User: The target is the tail terminator from Pseudomonas.

Target sequence: MPKATQLTVALKACLEGIKPSAGYVTEVRQVYGLLETPKDKAPTPYIKLRVADDRRTSTAGIQATRVRTYLIEAFFAKSAAEAELDAVGPDILRALGFGLHPHERALPGLIDQEDEIQIDPCEAGAVLHRVTVTVGVTYVESYQ

Starting nanobody, numbered sequentially along the chain: EVQLVESGGGLVQAGGSLRLSCVASGITLRNRILAWYRQPPGNERDWVATIVGRGTAYADSVKGRFTVSRDNAKNTLYLQMNSLEPEDTATYYCWDFKKDIWGQGTLVTVSS

Predicted structure:
Amino acid sequence: MPKATQLTVALKACLEGIKPSAGYVTEVRQVYGLLETPKDKAPTPYIKLRVADDRRTSTAGIQATRVRTYLIEAFFAKSAAEAELDAVGPDILRALGFGLHPHERALPGLIDQEDEIQIDPCEAGAVLHRVTVTVGVTYVESYQ
Amino acid sequence: EVQLVESGGGLVQAGGSLRLSCVASGITLRNRILAWYRQPPGNERDWVATIVGRGTAYADSVKGRFTVSRDNAKNTLYLQMNSLEPEDTATYYCWDFKKDIWGQGTLVTVSS
């Protein structure tokens, strides 16, 4: 399995742990990976993962340092309170290890200086609120 | 120096159980992305399971039968294998994502 695939597996597993019994505000009902599509009646809130890009940042011999940019989209029912939309971004970042020392993190390559949280409230014609957390994760790949 | 050392492999009858261990030195396993892989005889290494923090993921072929866990006090990764089948026969390896290092492997043979 490629390292980038293992990185996505690990990220998905971290996000699946977001629930009140684990000390979070949000109860994530399901996390959908890159190729998974939520059904029309999927329980909310749920998370859908996307990859925006995967770019090389440096090279040393046959090794490259890469940054994979993830879009972590959380979807909420129309009835969700504004406080729920505000809570999921911090919950996602904490689940990934934001603010921990690098060797204390579940995702050691998490770039915690460049995250973005975008909130798109449900408007006329839309069914769900969407909160998008954008994070970069650094990893080293070897091409031998 | 970082090392991973697997143990607990052996011969077991189909339907049996086995627990593999992976002891780490030179790193602390707490909060790392760790995985089990297996290499069946004459085949490529296949992913088995991943653990990260409290999160786990499994290959479809082992879901419900295998459980990955970690004991931070012992700095040890475990793979509990239940309901073993002859197709589970392989050399099992632990792997650390960050350092991209492998253990030497431990052989599991499942007889019918």

Reply: All structures and effects on binding here are predictions and may be mistaken.

User: The first trial is D100F, in the binder's CDR3, where Asp100 grazes the target's Lys3. What happens?

Reply: Computed binding goes down sharply, and no reliable pose emerges. A large, oily ring may be ill suited to a spot beside the target's charged Lys3 and Glu141.

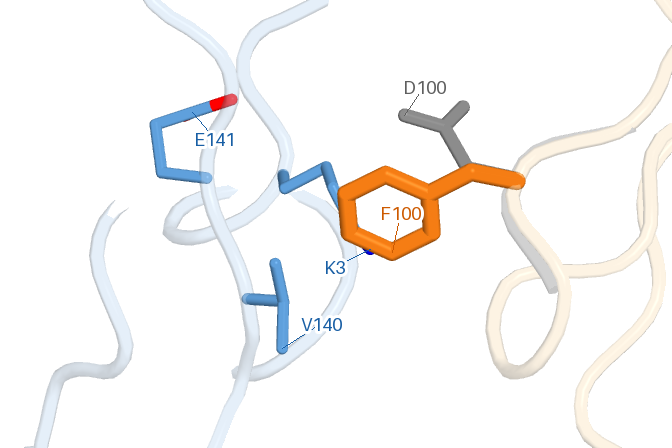
D100F on the earlier pose near target Lys3, Val140 and Glu141, with the old side chain gray, the new orange and target residues blue. Throughout, dashed lines are the polar contacts of just the one model drawn; some don't hold up in repeat predictions, and the text doesn't count them.

User: And G55N? Gly55, in CDR2, only brushes the target's Ala13.

Reply: This is predicted to boost binding, and it becomes the baseline. Asn55 rests against Ala13 and Cys14, probably covering helix surface that glycine leaves bare. Elsewhere, the binder's Asp100 settles against target Lys3, though close to the like-charged Glu141.

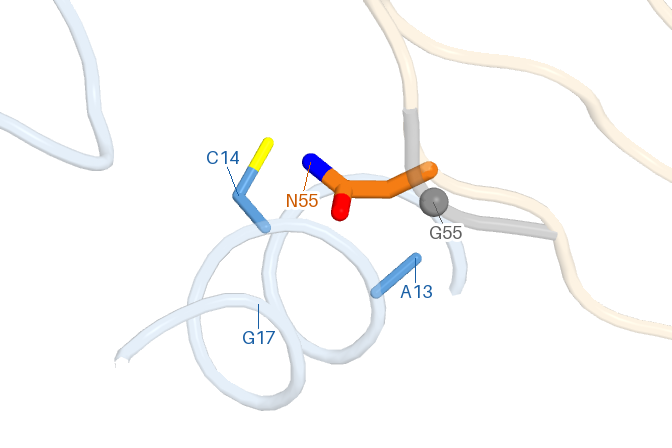
G55N beside target Ala13, Cys14 and Gly17.

User: What about G53N/T56I? In CDR2, Gly53 lightly touches target Ala106, and Thr56 skims Ala13.

Reply: The pair is inferior by the score. Asn53 meets Ala106 and Ile56 stays marginal, while the binder's Asn31 loses its hydrogen bond to the Glu104 backbone and its contact with Arg105. Added bulk may disturb the fit against that target stretch, but neither edit is isolated.

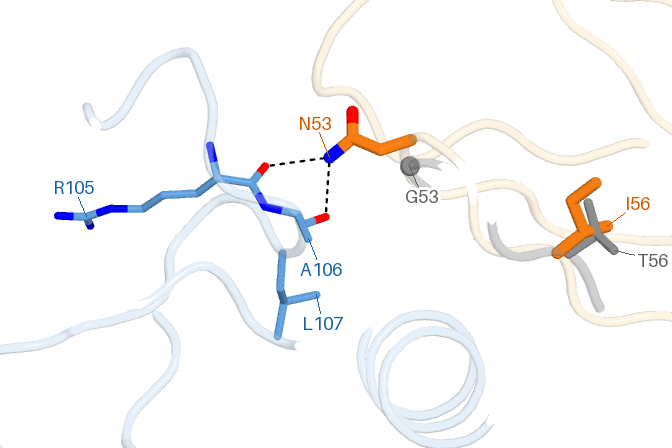
G53N/T56I with target Arg105, Ala106 and Leu107.

User: Next is I33G, in CDR1. Ile33 sits against the target's Ala10.

Reply: It is predicted to be very harmful, leaving no trustworthy pose. Removing the side chain probably opens a hollow in a hydrophobic contact, and glycine may also loosen the loop.

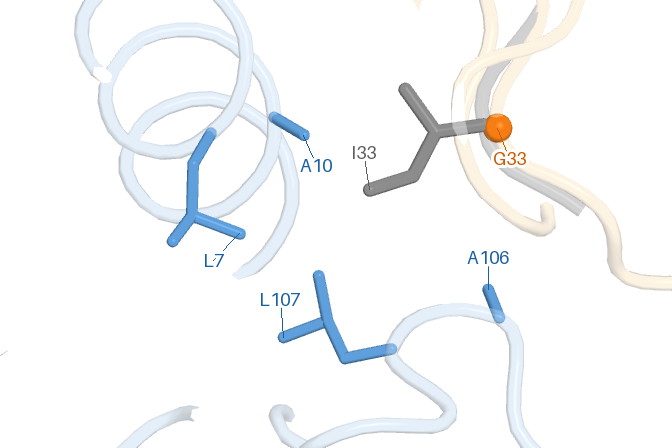
I33G on the earlier pose, with target Leu7, Ala10, Ala106 and Leu107.

User: How does A35D/F97H fare? Ala35 just reaches target Gln6. Phe97, in CDR3, lies against Lys3, Gln6, Leu7 and Tyr139, and its backbone hydrogen-bonds to Lys3.

Reply: Computed binding falls steeply, and the binder cannot be placed with confidence. Aspartate may bury a charge, and histidine brings a more polar ring to a largely nonpolar patch. Either could be responsible.

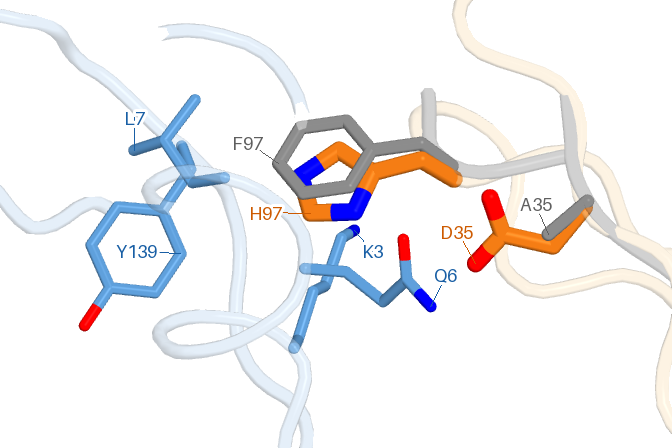
A35D/F97H on the earlier pose, with target Lys3, Gln6, Leu7 and Tyr139.

User: And A35K/W95F? Ala35 is the residue grazing target Gln6, while Trp95, in CDR3, presses on Lys3 and Gln6.

Reply: This is far inferior by the score, again without a dependable pose. Lysine may not fit in alanine's space, and phenylalanine covers less surface than tryptophan. Their effects cannot be separated.

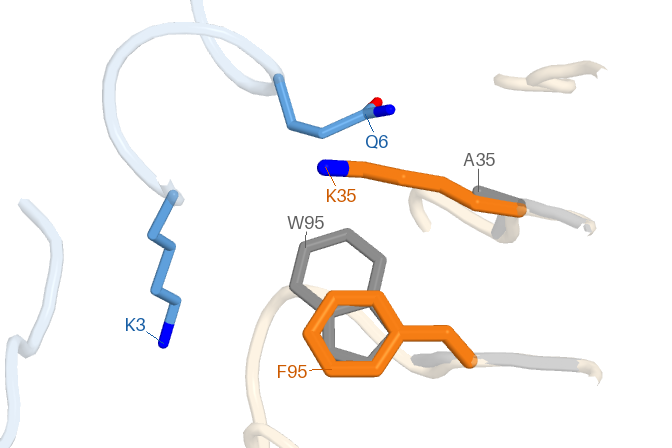
A35K/W95F on the earlier pose, with target Lys3 and Gln6.

User: What does V52L do? Val52, in CDR2, nestles among the target's Ala10, Cys14 and Ala106.

Reply: It is predicted to diminish binding greatly, and no convincing complex forms. Both residues are hydrophobic, so shape is the likely issue: leucine reaches farther and may overfill a site that suits compact valine.

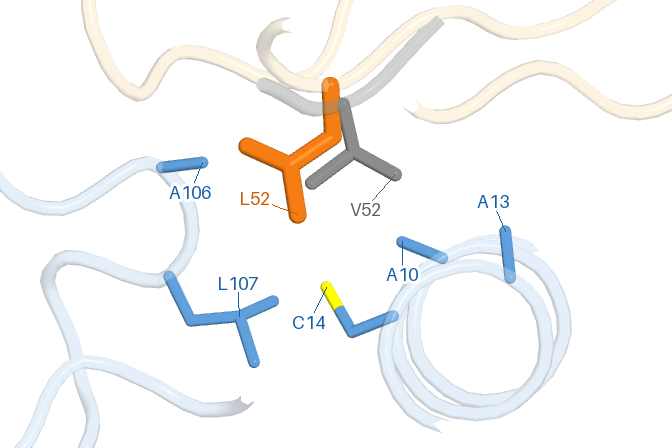
V52L on the earlier pose, with target Ala10, Ala13, Cys14, Ala106 and Leu107.

User: How about F97M, replacing the ring that contacts target Lys3, Gln6, Leu7 and Tyr139?

Reply: Computed binding goes down. Met97 keeps the backbone hydrogen bond and most of the packing but loses Gln6. The binder's Asn31 trades Glu104 and Arg105 for His103, and Val52 leaves Ala106. A flexible chain seems to seat the binder less well than a flat ring.

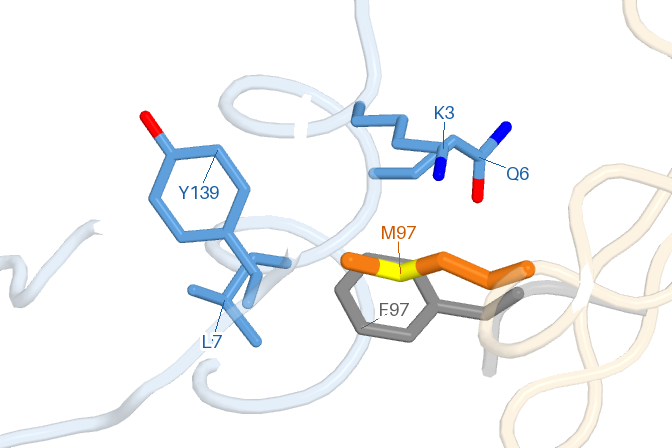
F97M with target Lys3, Gln6, Leu7 and Tyr139.

User: And R32K? Arg32, in CDR1, makes only glancing contact with target Ala106.

Reply: The edit is predicted to be harmful. Lys32 has no lasting target contact, the binder's Asn31 loses Arg105, and its Asp100 moves away from Lys3 and Glu141. Since the charge is unchanged, arginine's shape or hydrogen bonding may help position the loops.

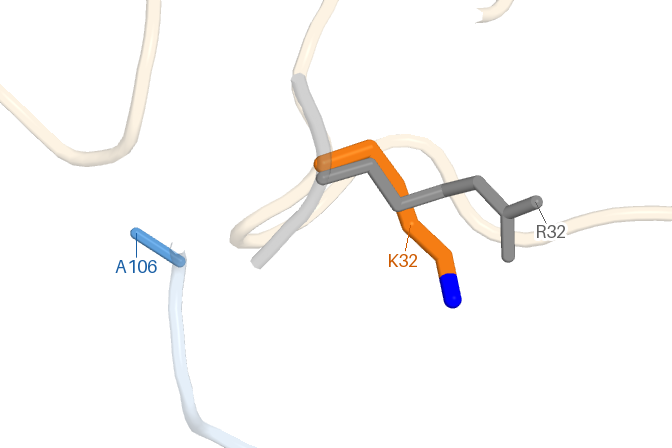
R32K near target Ala106.

User: What of R30K/K98E? Arg30, in CDR1, has no regular contact with the target, and Lys98, in CDR3, brushes its Lys3.

Reply: Computed binding goes up, and both edits enter the baseline. Lys30 remains out of contact, Glu98 grazes Lys3 and Pro108, and the binder's Arg54 gains a hydrogen bond to the Ala22 backbone. Swapping a positive charge for a negative one near Lys3 plausibly helps, but neither edit can be credited alone.

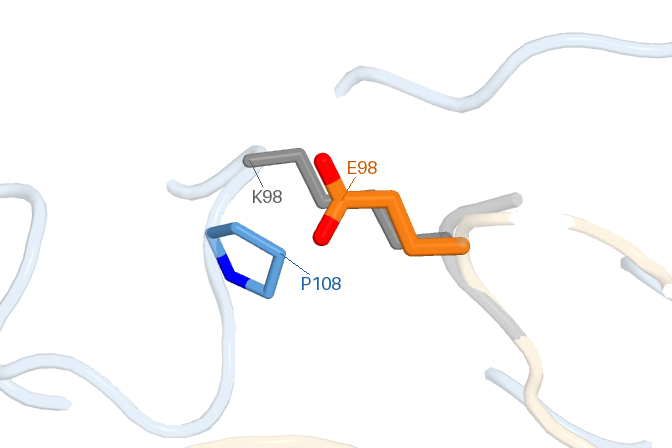
The K98E edit beside target Pro108.

User: Now R32L, at the arginine that skims target Ala106?

Reply: It is inferior to the new baseline by the score. Leu32 makes no steady target contact, and the binder's Asp100 is no longer close to Glu141. The contacts don't explain the decline, though with lysine also falling short, arginine may have a structural role.

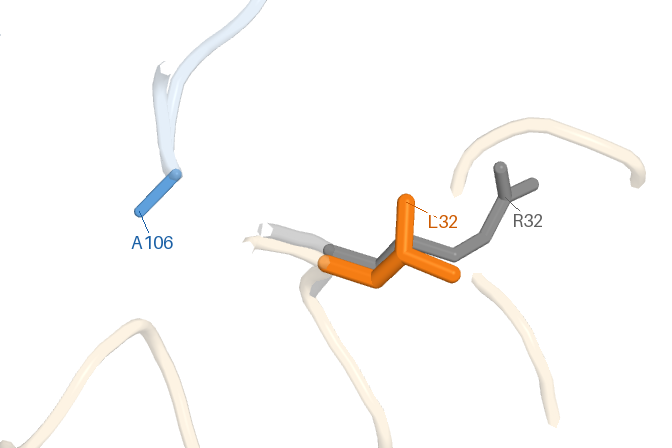
R32L near target Ala106.

User: What happens with F97L? Phe97 still spans the target's Lys3, Gln6, Leu7 and Tyr139.

Reply: This is predicted to diminish binding. Leu97 retains the backbone hydrogen bond and touches Lys3 and Gln6, but misses Leu7 and Tyr139. Hydrophobicity alone seems insufficient without the ring's reach.

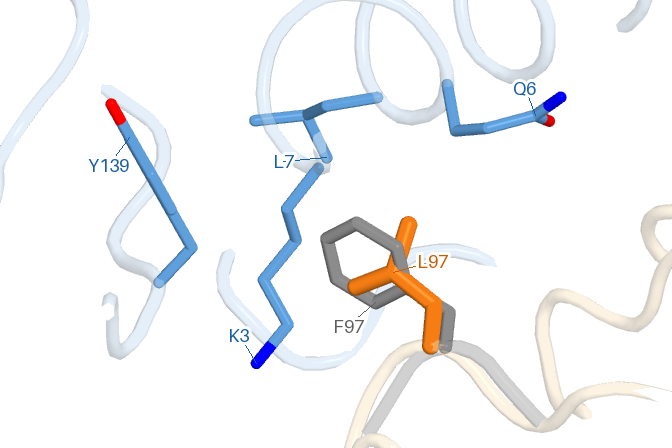
F97L with target Lys3, Gln6, Leu7 and Tyr139.

User: And I33V/G53R? In this baseline, Ile33 contacts target Ala10 and Leu107, while Gly53 grazes Ala106.

Reply: Computed binding drops a long way. Val33 keeps Ala10 but exchanges Leu107 for Ala106, which Arg53 also meets. The binder's Glu98 settles on Pro108, but Arg54 loses its bond to Ala22, Asn55 loses Cys14, and Phe97 loses Tyr139. Such scattered losses suggest the whole binder shifts, through either edit or both.

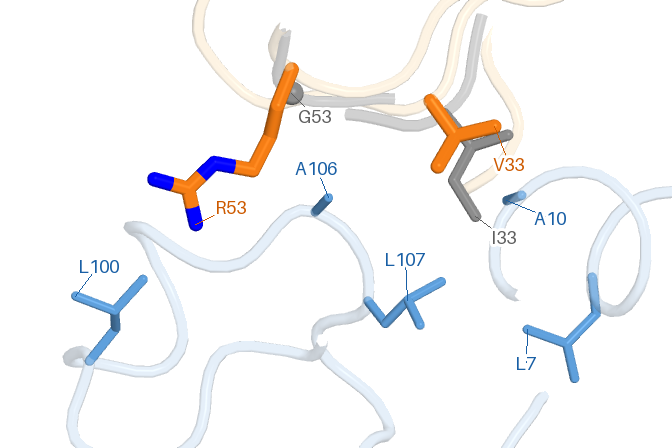
I33V/G53R with target Leu7, Ala10, Leu100, Ala106 and Leu107.

User: What about D100E? The binder's Asp100 lies near the target's similarly charged Glu141.

Reply: It is predicted to be harmless, with about the same result, so the baseline keeps aspartate. The longer Glu100 rests on Lys3 and forms a salt bridge with it. Exposed salt bridges often add little, because water competes for both charges, and that may apply here.

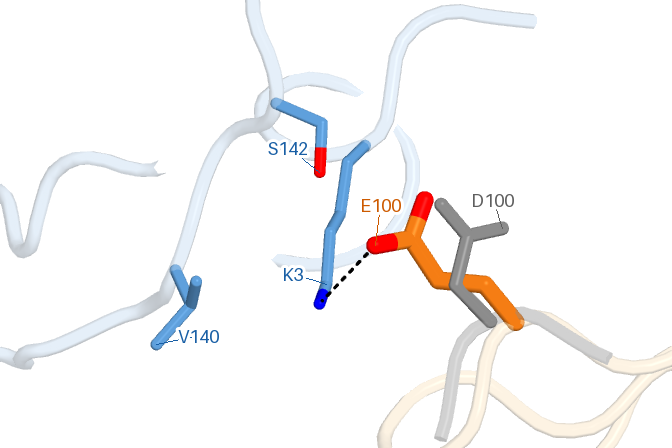
D100E with target Lys3, Val140 and Ser142.

User: How does N31Y/R54W do? Asn31 lies against target Glu104 and hydrogen-bonds to its backbone, and Arg54 bonds to the backbone of Ala22.

Reply: Together they are predicted to be harmful. Tyr31 leans on His103 and Glu104, Trp54 finds no stable contact, and the binder's Ile33 loses Leu107. Both hydrogen bonds disappear, and aromatic packing apparently fails to compensate, though each edit's share is unknown.

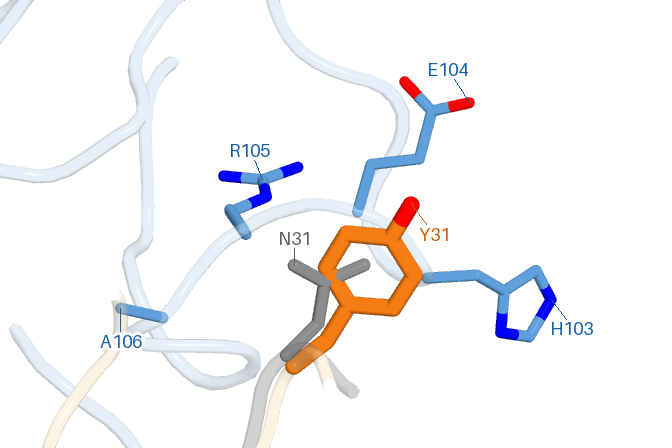
The N31Y edit with target His103, Glu104, Arg105 and Ala106.

User: And E98D? Glu98 lightly touches the target's Lys3 and Pro108.

Reply: Computed binding is essentially unchanged, and the baseline stands. Asp98 grazes only Lys3. It keeps the negative charge, and side-chain length seems to matter little at this edge.

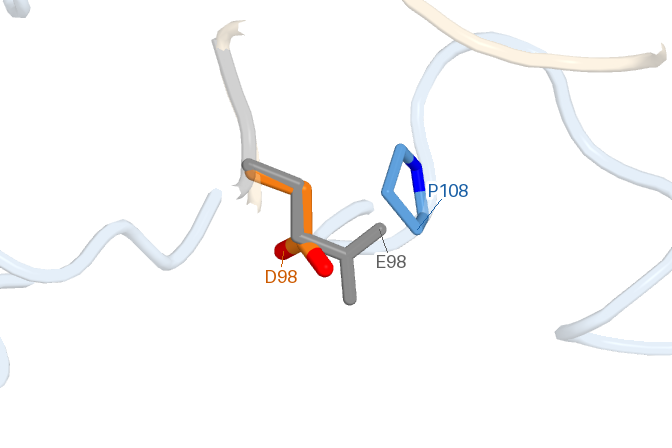
E98D near target Pro108.

User: What comes of I33V/F97E? Ile33 covers target Ala10 and Leu107, and Phe97 covers Lys3, Gln6, Leu7 and Tyr139.

Reply: The variant is far inferior by the score and has no credible pose. Valine trims a hydrophobic contact, while glutamate puts a charge beside Leu7. Both may contribute, and any attraction to Lys3 appears not to offset them.

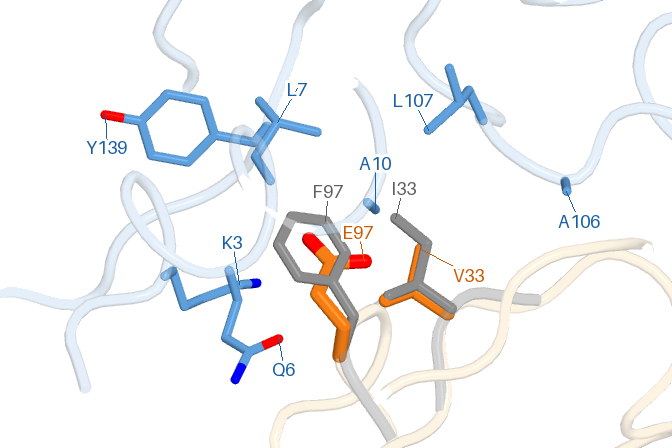
I33V/F97E on the earlier pose, with target Lys3, Gln6, Leu7, Ala10, Ala106, Leu107 and Tyr139.

User: And F97N alone, at that same ring against target Lys3, Gln6, Leu7 and Tyr139?

Reply: Computed binding goes down markedly. Asn97 hydrogen-bonds to the Lys3 backbone but loses all the ring's packing. The binder's Ile33 moves from Leu107 to Leu7 and Pro108, Asn31 gains His103 but loses its Glu104 bond, and Val52 leaves Ala106. A small polar residue probably cannot anchor this patch.

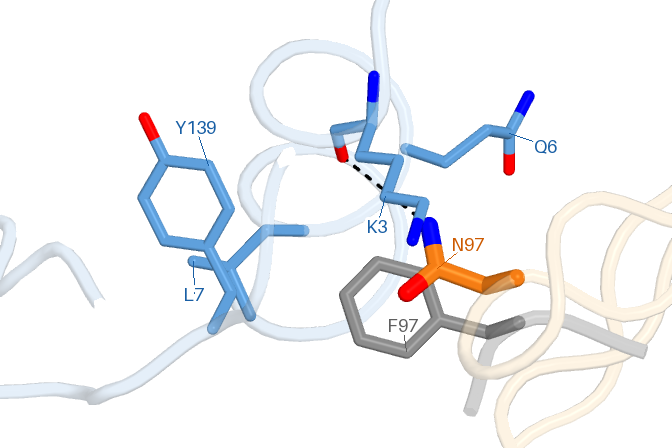
F97N with target Lys3, Gln6, Leu7 and Tyr139.

User: Which design is best overall, and what does this target want?

Reply: The best carries R30K/G55N/K98E. It is far superior to the start by the score, with moderate confidence in its predicted interface.

Final sequence: EVQLVESGGGLVQAGGSLRLSCVASGITLKNRILAWYRQPPGNERDWVATIVGRNTAYADSVKGRFTVSRDNAKNTLYLQMNSLEPEDTATYYCWDFEKDIWGQGTLVTVSS

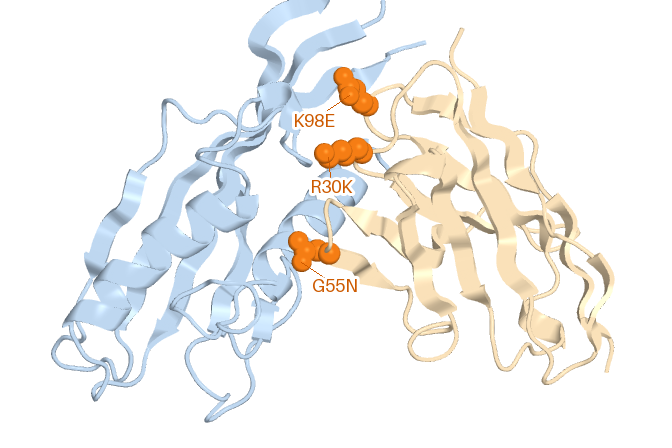
The final complex, with the target pale blue, the binder pale orange and the changed side chains as orange spheres.

The predictions favor close, mostly hydrophobic packing along the target's helix from Lys3 to Cys14. On the binder, that means Phe97's ring reaching Leu7 and Tyr139, Ile33 over Ala10 and Leu107, compact Val52, and asparagine rather than glycine at 55. Trp95 adds packing, though it is never edited alone. The unedited Tyr37, Trp47 and Thr50 complete this face, with Tyr37 and Thr50 hydrogen-bonding to target Gln6.

At the edges, the favored design has Asn31 and Arg54 bonding to the target's backbone, retains Arg32, and places acidic residues at 98 and 100, where aspartate and glutamate perform alike.

The predictions argue against a nonaromatic residue at binder position 97, glycine at 33, leucine at 52 and phenylalanine at 100. Charge at 35 and bulk at 53 also look unfavorable, although that evidence comes only from paired edits.